# Antibody Fv mutations against a Streptomyces DUF302 domain-containing protein

The target, a DUF302 domain-containing protein from Streptomyces (possibly one domain of it): MIMAAPVTVSLPVFIRVGDGAEVQAGTITADSATGMQLGQVDLLRAVADEIQRLIADRPADEGQSG

The starting Fv, with heavy (H:) and light (L:) chains each numbered sequentially: VH: EVQLVQSGAEVKKPGASVKVSCKASGYTFTKSFMHWVRQAPGQGLEWMGRINPKSGKTNYAQKFQGRVTMTRDTSISTAYMELSRLRSDDTAVYYCARKNLKYWGQGTLVTVSS VL: QSVLTQPPSVSEAPRQRVTISCSGSSSKLEYDLVHWYQQLPGKAPKLLIYYNDERPAGVSDRFSGSKSGTSASLAISGLQSEDEADYYCAADDIFEKAWVFGGGTKLTVL

A model of the two together, with the target as the first chain:
Amino acid sequence: MIMAAPVTVSLPVFIRVGDGAEVQAGTITADSATGMQLGQVDLLRAVADEIQRLIADRPADEGQSG
Amino acid sequence: EVQLVQSGAEVKKPGASVKVSCKASGYTFTKSFMHWVRQAPGQGLEWMGRINPKSGKTNYAQKFQGRVTMTRDTSISTAYMELSRLRSDDTAVYYCARKNLKYWGQGTLVTVSS
Amino acid sequence: QSVLTQPPSVSEAPRQRVTISCSGSSSKLEYDLVHWYQQLPGKAPKLLIYYNDERPAGVSDRFSGSKSGTSASLAISGLQSEDEADYYCAADDIFEKAWVFGGGTKLTVL
Repeated sequence: MIMAAPVTVSLPVFIRVGDGAEVQAGTITADSATGMQLGQVDLLRAVADEIQRLIADRPADEGQSG
Repeated sequence: EVQLVQSGAEVKKPGASVKVSCKASGYTFTKSFMHWVRQAPGQGLEWMGRINPKSGKTNYAQKFQGRVTMTRDTSISTAYMELSRLRSDDTAVYYCARKNLKYWGQGTLVTVSS
Repeated sequence: QSVLTQPPSVSEAPRQRVTISCSGSSSKLEYDLVHWYQQLPGKAPKLLIYYNDERPAGVSDRFSGSKSGTSASLAISGLQSEDEADYYCAADDIFEKAWVFGGGTKLTVL
């Protein structure tokens, strides 16, 4: 008999830039340490993809063709 | 120089679908996202969603999830927005826009009337 | 889905300064980027401010944006009659990968 079922943990992820306040960037839910680390990778990659969008869509470059 | 030219006005009955096109010129079509925004007569702006024209990946406003489909054809630099199961409160001008909504198409009036 | 609240209307005399607020519920806007648009009657919206406080080329420095916590503001100084328009804030939520517009503010220059 299993003494305890695996526990699902939800941990908030915070980002700080320099001396600024921490801000919550998301939540990772996993039932293992490896799952928690994979969730961190996925969150960081999703944020990186959005930063790339912000760069690509920056209006200040509107005079550049192509 | 940069132009977003949309398809013409449409009149639809409730329950139908509409597909609005947005042909882009004057820039590399795949280098910026295309957004769709609508505005009902006398009302505010409403963001519907966006498509990354390079990958075809989309993000939709939750209100339109399940009714909206955004696609593109990169060979003719054209984006599409299709809205299904139309109802009278979908009557609006539909815009495509890019570069953080700096550049806007001319708008497409879709009228849904019984 | 998040809601952005703007006052329905503001008014101010010519040559004065006005601010238009944009408020998110709870912690909304804390992580979002805020953009501002001007819409003249019968026209498509015009981008005034992006990424909280940046101005695209061709937009007068009479327009400025700021964001603090869950609130953002558009300030317009040196008011002119041609500033009468509807003004919209938009929240660009990079974590939810979605945008939302505020309800809009009608500016009257008296």

All structures and all gains or losses in binding described here are computed, and none has been checked by experiment.

## H:p.Asn52Glu

The mutant H:p.Asn52Glu has lower predicted affinity than the starting design, which remains the reference. H:Asn52, in CDR-H2, has no stable contact with the target. The glutamate version yields no reliable pose, so contacts cannot explain the loss.

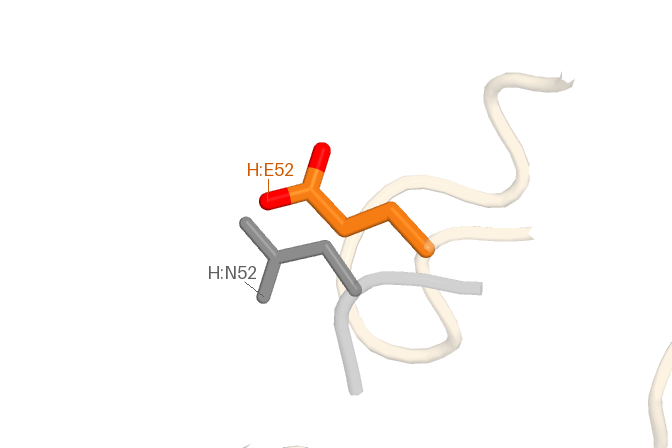
H:p.Asn52Glu, with the old side chain in gray and the new one in orange; target residues, blue in these close-ups, are too distant to appear. These views use one predicted model apiece and draw its polar contacts as dashes; only those that persist from model to model count as bonds in the text.

## H:p.Phe33Asp + H:p.Asn52Glu + L:p.Leu33Asn

Together, H:p.Phe33Asp + H:p.Asn52Glu + L:p.Leu33Asn are expected to enhance affinity, and this mutant becomes the reference. In CDR-H1, H:Phe33 lies against target Arg53 and Asp57. The aspartate keeps the backbone hydrogen bond to Asp57 and forms a salt bridge with Arg53, as does H:Glu52. Each new carboxylate also sits near a like charge, target Asp57 and Asp49 respectively. L:Asn33 gives up the leucine's contact with target Leu54.

The pose shifts. H:Ser32 now hydrogen-bonds to target Asp57 and H:Asn100 to the backbone of Leu54, while H:Lys99 loses its bond to the Ala56 backbone. Pairing Arg53 with acids plausibly drives the gain, but no single mutation can take the credit, and H:Glu52 alone is a predicted loss.

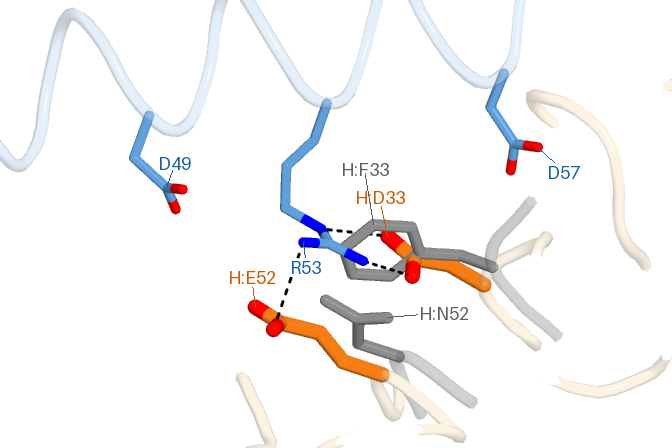
H:p.Phe33Asp + H:p.Asn52Glu with target Asp49, Arg53 and Asp57.

## H:p.Tyr103Ala + L:p.Tyr50Lys + L:p.Phe95Val

Predicted affinity is far lower for H:p.Tyr103Ala + L:p.Tyr50Lys + L:p.Phe95Val, and the reference stands. Three aromatic rings disappear at once. H:Tyr103 only grazes target Glu62, but the framework residue L:Tyr50 rests on Arg58 and Pro59, and L:Phe95 in CDR-L3 covers the hydrophobic Val23, Ala25 and Val47. Valine would fill less of that patch, and lysine could put a positive charge beside Arg58. With no dependable model of the complex, these remain guesses.

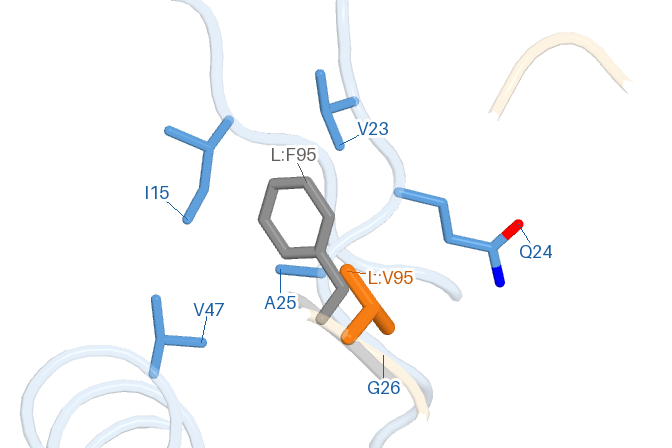
L:p.Phe95Val with target Ile15, Val23, Gln24, Ala25, Gly26 and Val47.

## L:p.Asp32Phe

L:p.Asp32Phe outperforms the reference in silico and replaces it. Neither side chain at this CDR-L1 position holds a contact with the target. Elsewhere, H:Lys99 gains packing against target Pro59 and L:Asp92 against Glu50. The effect may be indirect, through loop shape or the removal of a negative charge, but the contacts do not settle it.

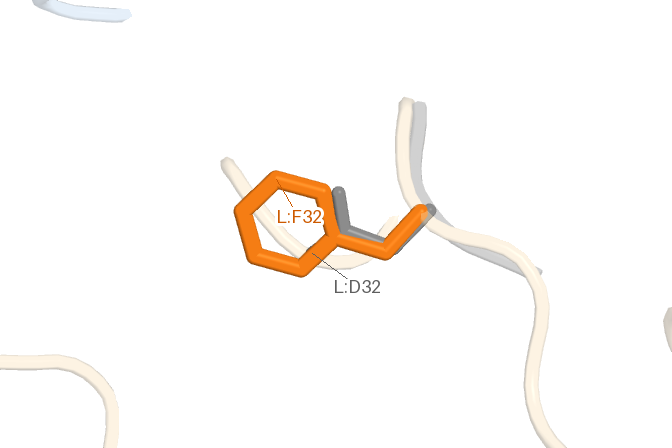
L:p.Asp32Phe, with no target residue near enough to draw.

## L:p.Tyr31Glu

L:p.Tyr31Glu brings a large predicted loss and is dropped. In the reference, L:Tyr31 of CDR-L1 hydrogen-bonds to the backbone of target Val17 and Ala21 and packs against both residues and Val23. Glutamate still touches the two valines but makes neither bond, and L:Glu30 loses its packing on target Gly20 and Ala21. A new bond from L:Ser27 to the target's Glu22 backbone does not compensate. A carboxylate is probably a poor match for these nonpolar side chains.

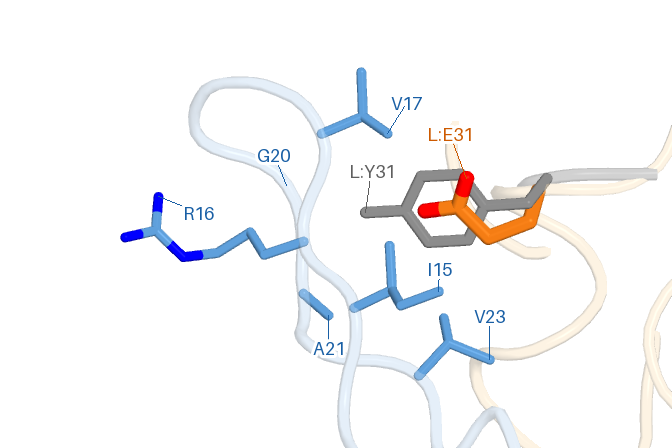
L:p.Tyr31Glu with target Ile15, Arg16, Val17, Gly20, Ala21 and Val23.

## H:p.Lys102Gly

With H:p.Lys102Gly, predicted affinity is essentially unchanged, and the reference keeps its lysine. H:Lys102, in CDR-H3, packs against target Pro59 and hydrogen-bonds to its backbone, whereas glycine only brushes it. H:Lys99 meanwhile trades packing on target Arg58 for a bond to that residue's backbone. The lysine's contacts appear to be either minor or replaceable.

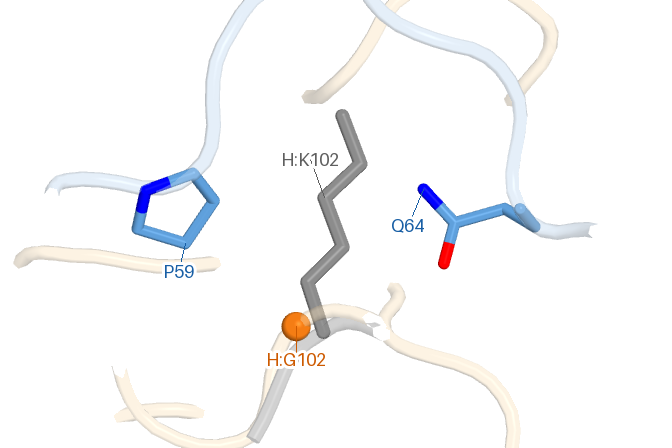
H:p.Lys102Gly with target Pro59 and Gln64.

## L:p.Asp92Arg

L:p.Asp92Arg is expected to reduce affinity and is not carried forward. L:Asp92, in CDR-L3, touches target Leu54 and Glu50, the latter a like charge. Arginine turns that apparent repulsion into a salt bridge and keeps the Leu54 contact, so the contacts alone would suggest a gain. Its bulk, the cost of desolvating it or the nearby target Arg53 may outweigh the new pairing.

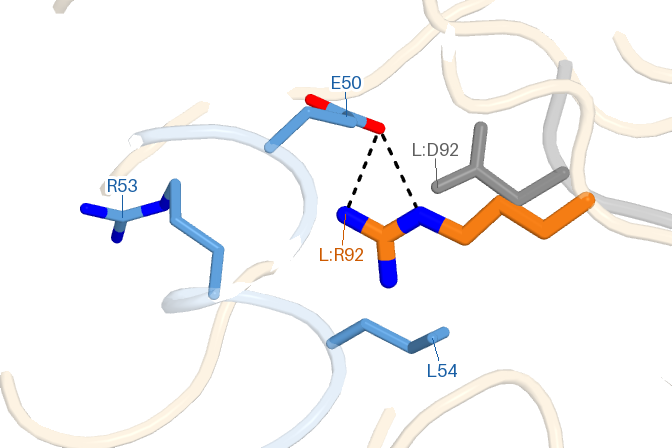
L:p.Asp92Arg with target Glu50, Arg53 and Leu54.

## H:p.Ser55Asp

H:p.Ser55Asp performs on a par with the reference in silico and is not kept. Neither serine nor aspartate engages the target from this CDR-H2 position, so the added charge presumably has nothing to act on.

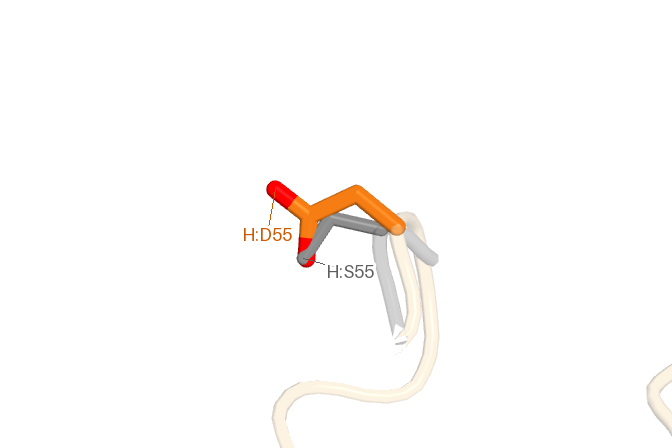
H:p.Ser55Asp, with no target residue within drawing range.

## L:p.Glu54Asn

No clear change in predicted affinity follows L:p.Glu54Asn, so the reference stays. The salt bridge from L:Glu54 in CDR-L2 to target Arg58 dwindles to a marginal contact, while L:Lys28 gains a hydrogen bond to the target's Gln24 backbone. Either the bridge is worth little or the new bond offsets it.

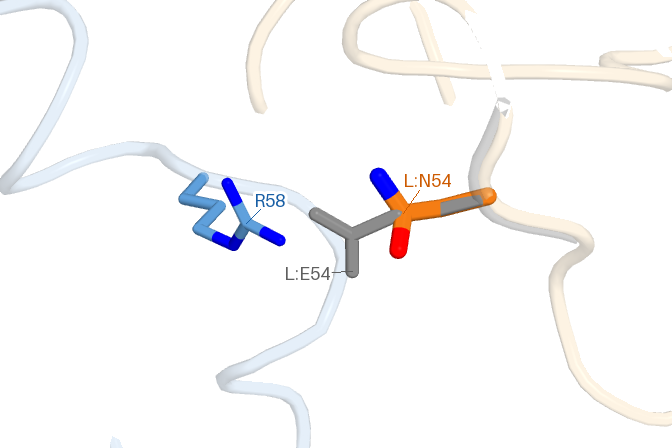
L:p.Glu54Asn with target Arg58.

## L:p.Tyr31Phe

L:p.Tyr31Phe underperforms in silico, and tyrosine is retained. The ring still packs on target Val17 and Val23 and now reaches Ile15, but the backbone hydrogen bonds to Val17 and Ala21 are gone. L:Glu30 again loses its packing on target Gly20 and Ala21, and H:Arg98 loses a salt bridge to Glu62. Since only a hydroxyl is removed, that group probably helps anchor the target loop. The predicted loss is smaller than with glutamate, suggesting that the ring contributes too.

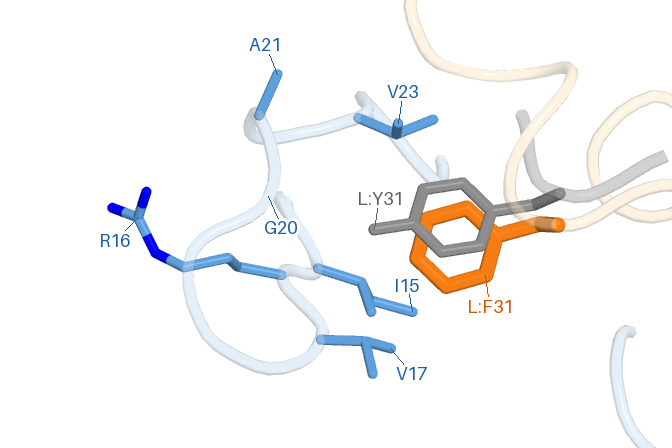
L:p.Tyr31Phe with target Ile15, Arg16, Val17, Gly20, Ala21 and Val23.

## H:p.Lys99Asp + L:p.Ser27Tyr + L:p.Tyr31Met

The combination H:p.Lys99Asp + L:p.Ser27Tyr + L:p.Tyr31Met is expected to reduce affinity sharply and is discarded. In the reference, H:Lys99 of CDR-H3 lies along target Asp57, Arg58 and Pro59, while L:Ser27 only skims Ala21 and Val23. Methionine lacks both the ring and the hydroxyl of L:Tyr31, and H:Asp99 could repel target Asp57. No reliable pose emerges, and the three effects cannot be separated.

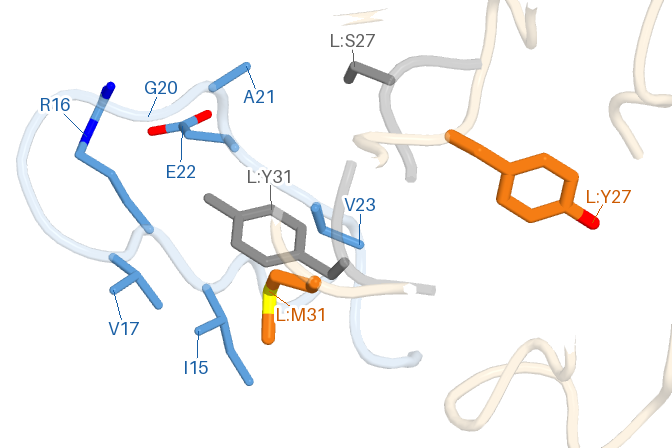
L:p.Tyr31Met + L:p.Ser27Tyr with target Ile15, Arg16, Val17, Gly20, Ala21, Glu22 and Val23.

## L:p.Tyr50Trp + L:p.Tyr51Asp + L:p.Phe95Trp

L:p.Tyr50Trp + L:p.Tyr51Asp + L:p.Phe95Trp falls far below the reference in predicted affinity and is set aside. L:Trp50 touches target Arg58 as well as Pro59, and L:Trp95 meets the same Val23, Ala25 and Val47 as phenylalanine. In CDR-L2, L:Asp51 forms a salt bridge with target Arg58 but forfeits the tyrosine's packing there and its hydrogen bond to the Leu54 backbone. That lost bond or the bulk of either tryptophan could be responsible, and this mutant cannot tell them apart.

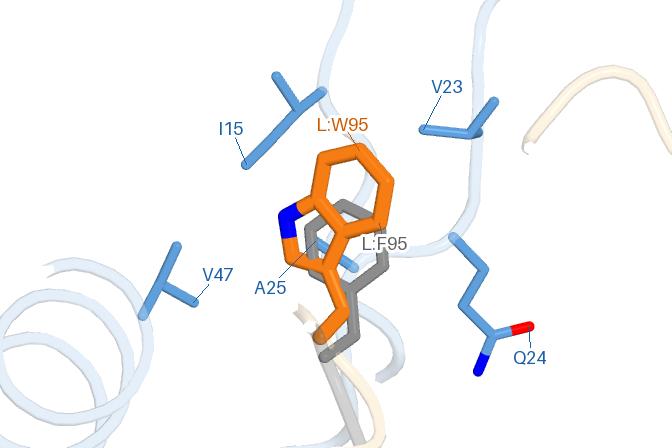
L:p.Phe95Trp with target Ile15, Val23, Gln24, Ala25 and Val47.

## H:p.Arg98Tyr

Predicted affinity drops with H:p.Arg98Tyr, leaving the reference in place. H:Arg98, at the base of CDR-H3, forms a salt bridge with target Glu62, whereas tyrosine makes no lasting contact. The neighboring H:Lys99 also loses its packing on target Arg58. The arginine may matter both for its charge and for supporting the loop.

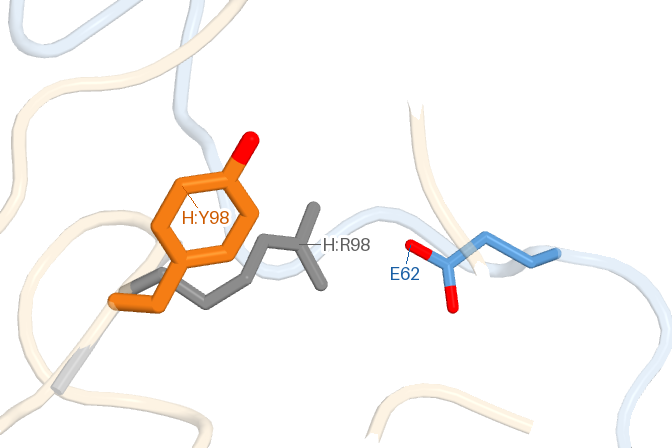
H:p.Arg98Tyr with target Glu62.

## H:p.Ser32Tyr + L:p.Glu30Ile + L:p.Tyr31Ile

A large predicted loss accompanies H:p.Ser32Tyr + L:p.Glu30Ile + L:p.Tyr31Ile, and none of the three is kept. Each exchanges hydrogen bonding for packing alone. H:Tyr32 lies against target Ala56 and Asp57 without the serine's bond to Asp57. L:Ile30 touches target Ala21 but loses the bond to its backbone and the Gly20 contact. L:Ile31 meets target Val17 and Val23 without either of the tyrosine's bonds. Hydrophobic contact seems a poor substitute for these polar anchors, though each mutation's share is unknown.

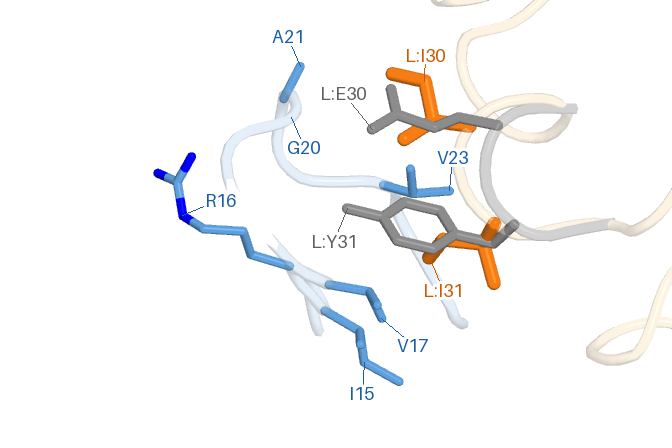
L:p.Tyr31Ile + L:p.Glu30Ile with target Ile15, Arg16, Val17, Gly20, Ala21 and Val23.

## L:p.Tyr31Asn

L:p.Tyr31Asn underperforms the reference by a wide margin in silico and is not adopted. Of the tyrosine's contacts, only packing on target Val23 survives, and L:Glu30 lets go of Gly20. H:Lys99 gains a salt bridge to target Glu62, which is not enough. Asparagine can form hydrogen bonds but is probably too short to span the site.

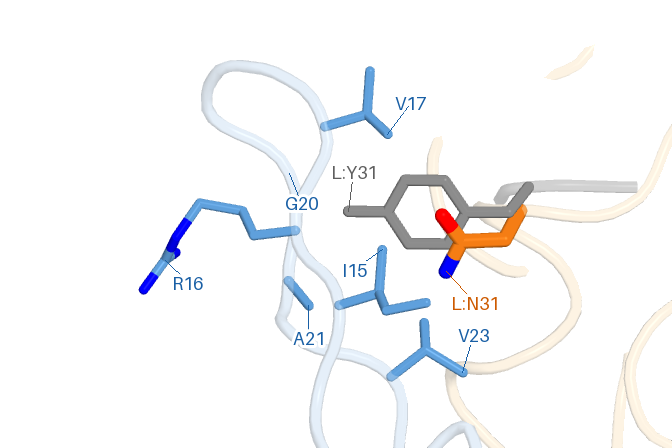
L:p.Tyr31Asn with target Ile15, Arg16, Val17, Gly20, Ala21 and Val23.

## L:p.Asp92Ser

L:p.Asp92Ser gives a predicted gain and becomes the reference. Serine keeps the contact with target Leu54 and removes the negative charge beside Glu50. In CDR-L1, L:Lys28 also gains a hydrogen bond to the target's Gln24 backbone. Given the predicted loss with arginine, the likely reading is that this position prefers a small neutral side chain to either charge.

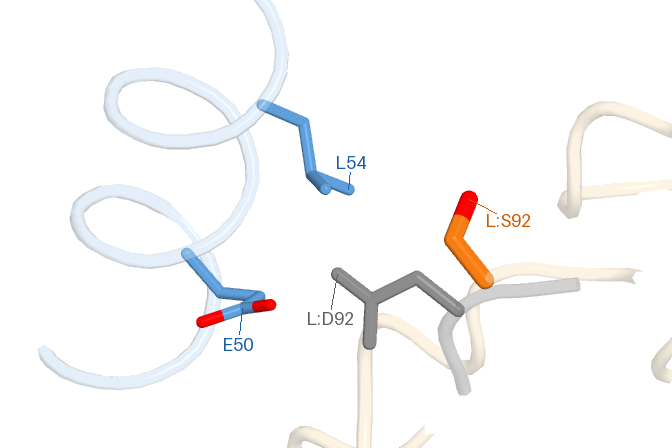
L:p.Asp92Ser with target Glu50 and Leu54.

## L:p.Tyr31Asn in the L:Ser92 background

On the updated reference, L:p.Tyr31Asn again has much lower predicted affinity and is left out. Here asparagine does hydrogen-bond to the backbone of target Ala21 and touches Val23, but it misses Val17 entirely. L:Lys28 loses its packing on target Val23 and its bond to Gln24. One hydrogen bond apparently cannot replace the tyrosine's combined reach and packing.

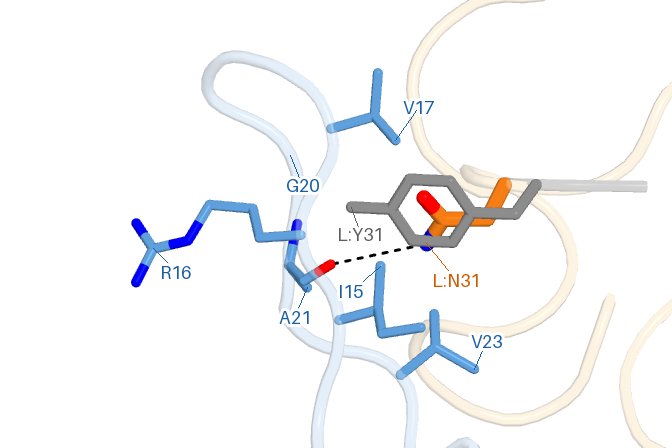
L:p.Tyr31Asn in the L:Ser92 background, with target Ile15, Arg16, Val17, Gly20, Ala21 and Val23.

## L:p.Phe95Trp

On its own, L:p.Phe95Trp is expected to reduce affinity greatly, and phenylalanine stays. Tryptophan keeps the contacts with target Val23, Ala25 and Val47 and adds Ile15, while L:Lys28 loses its bond to the Gln24 backbone. The larger ring may overfill the patch and disturb nearby CDR-L1, although the contacts do not fully explain so large a drop. This mutation may also account for part of the predicted loss in the earlier triple mutant that contains it.

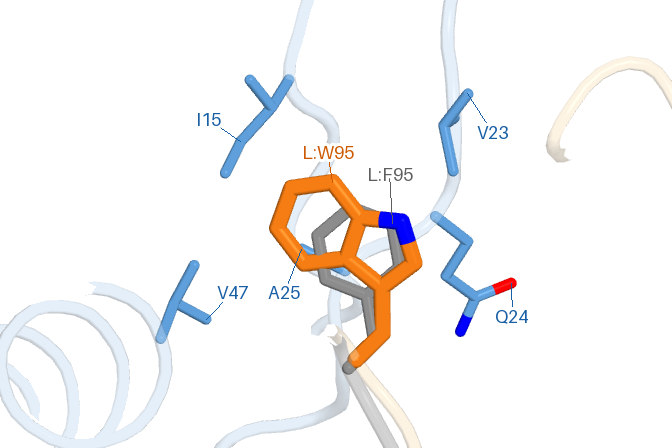
L:p.Phe95Trp alone, with target Ile15, Val23, Gln24, Ala25 and Val47.

## The resulting design

The best design carries H:p.Phe33Asp + H:p.Asn52Glu + L:p.Asp32Phe + L:p.Leu33Asn + L:p.Asp92Ser. Its predicted affinity is far higher than that of the starting Fv, and its interface is modeled with moderate confidence.

Its sequence: VH: EVQLVQSGAEVKKPGASVKVSCKASGYTFTKSDMHWVRQAPGQGLEWMGRIEPKSGKTNYAQKFQGRVTMTRDTSISTAYMELSRLRSDDTAVYYCARKNLKYWGQGTLVTVSS VL: QSVLTQPPSVSEAPRQRVTISCSGSSSKLEYFNVHWYQQLPGKAPKLLIYYNDERPAGVSDRFSGSKSGTSASLAISGLQSEDEADYYCAASDIFEKAWVFGGGTKLTVL

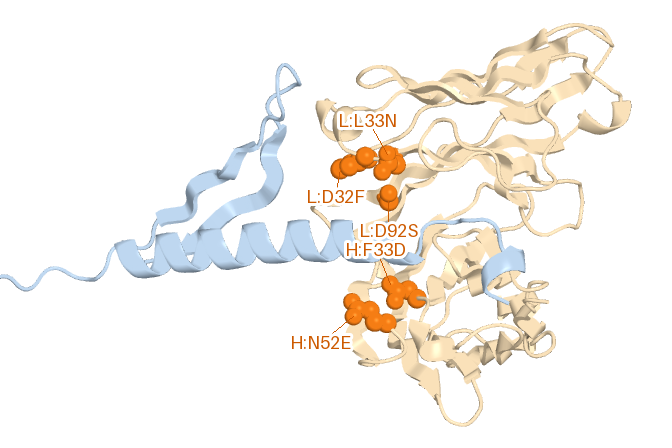
The whole final complex, with the target in pale blue, the binder in pale orange and the side chains that differ from the start as orange spheres.

## What the predictions favor

On the target's nonpolar side, the predictions favor two particular aromatics. L:Tyr31 packs on target Val17, Ala21 and Val23 while bonding to the loop backbone, and every replacement tried is a predicted loss. L:Phe95 covers target Val23, Ala25 and Val47, where tryptophan fares much worse and valine appears only in a poorly performing combination.

Along the target helix, the favored arrangement sets H:Asp33 and H:Glu52 against Arg53, a pair supported only together with L:Asn33. The small, neutral L:Ser92 suits the spot near target Glu50 and Leu54, and H:Arg50 supplies the salt bridge to Glu50. H:Ser32, H:Lys99, H:Asn100, L:Tyr50 and L:Tyr51 hold the target from Leu54 to Pro59 through hydrogen bonds and packing, though none is tested alone.

The predictions also favor L:Phe32, which makes no steady target contact, and H:Arg98, although its salt bridge is absent from the final model. H:Ser55, H:Lys102 and L:Glu54 each tolerate the one substitution tried. The changes to avoid are removing the ring or hydroxyl of L:Tyr31, enlarging L:Phe95 and placing a charge at L:92. An extra contact or salt bridge does not by itself mean higher predicted affinity against this target.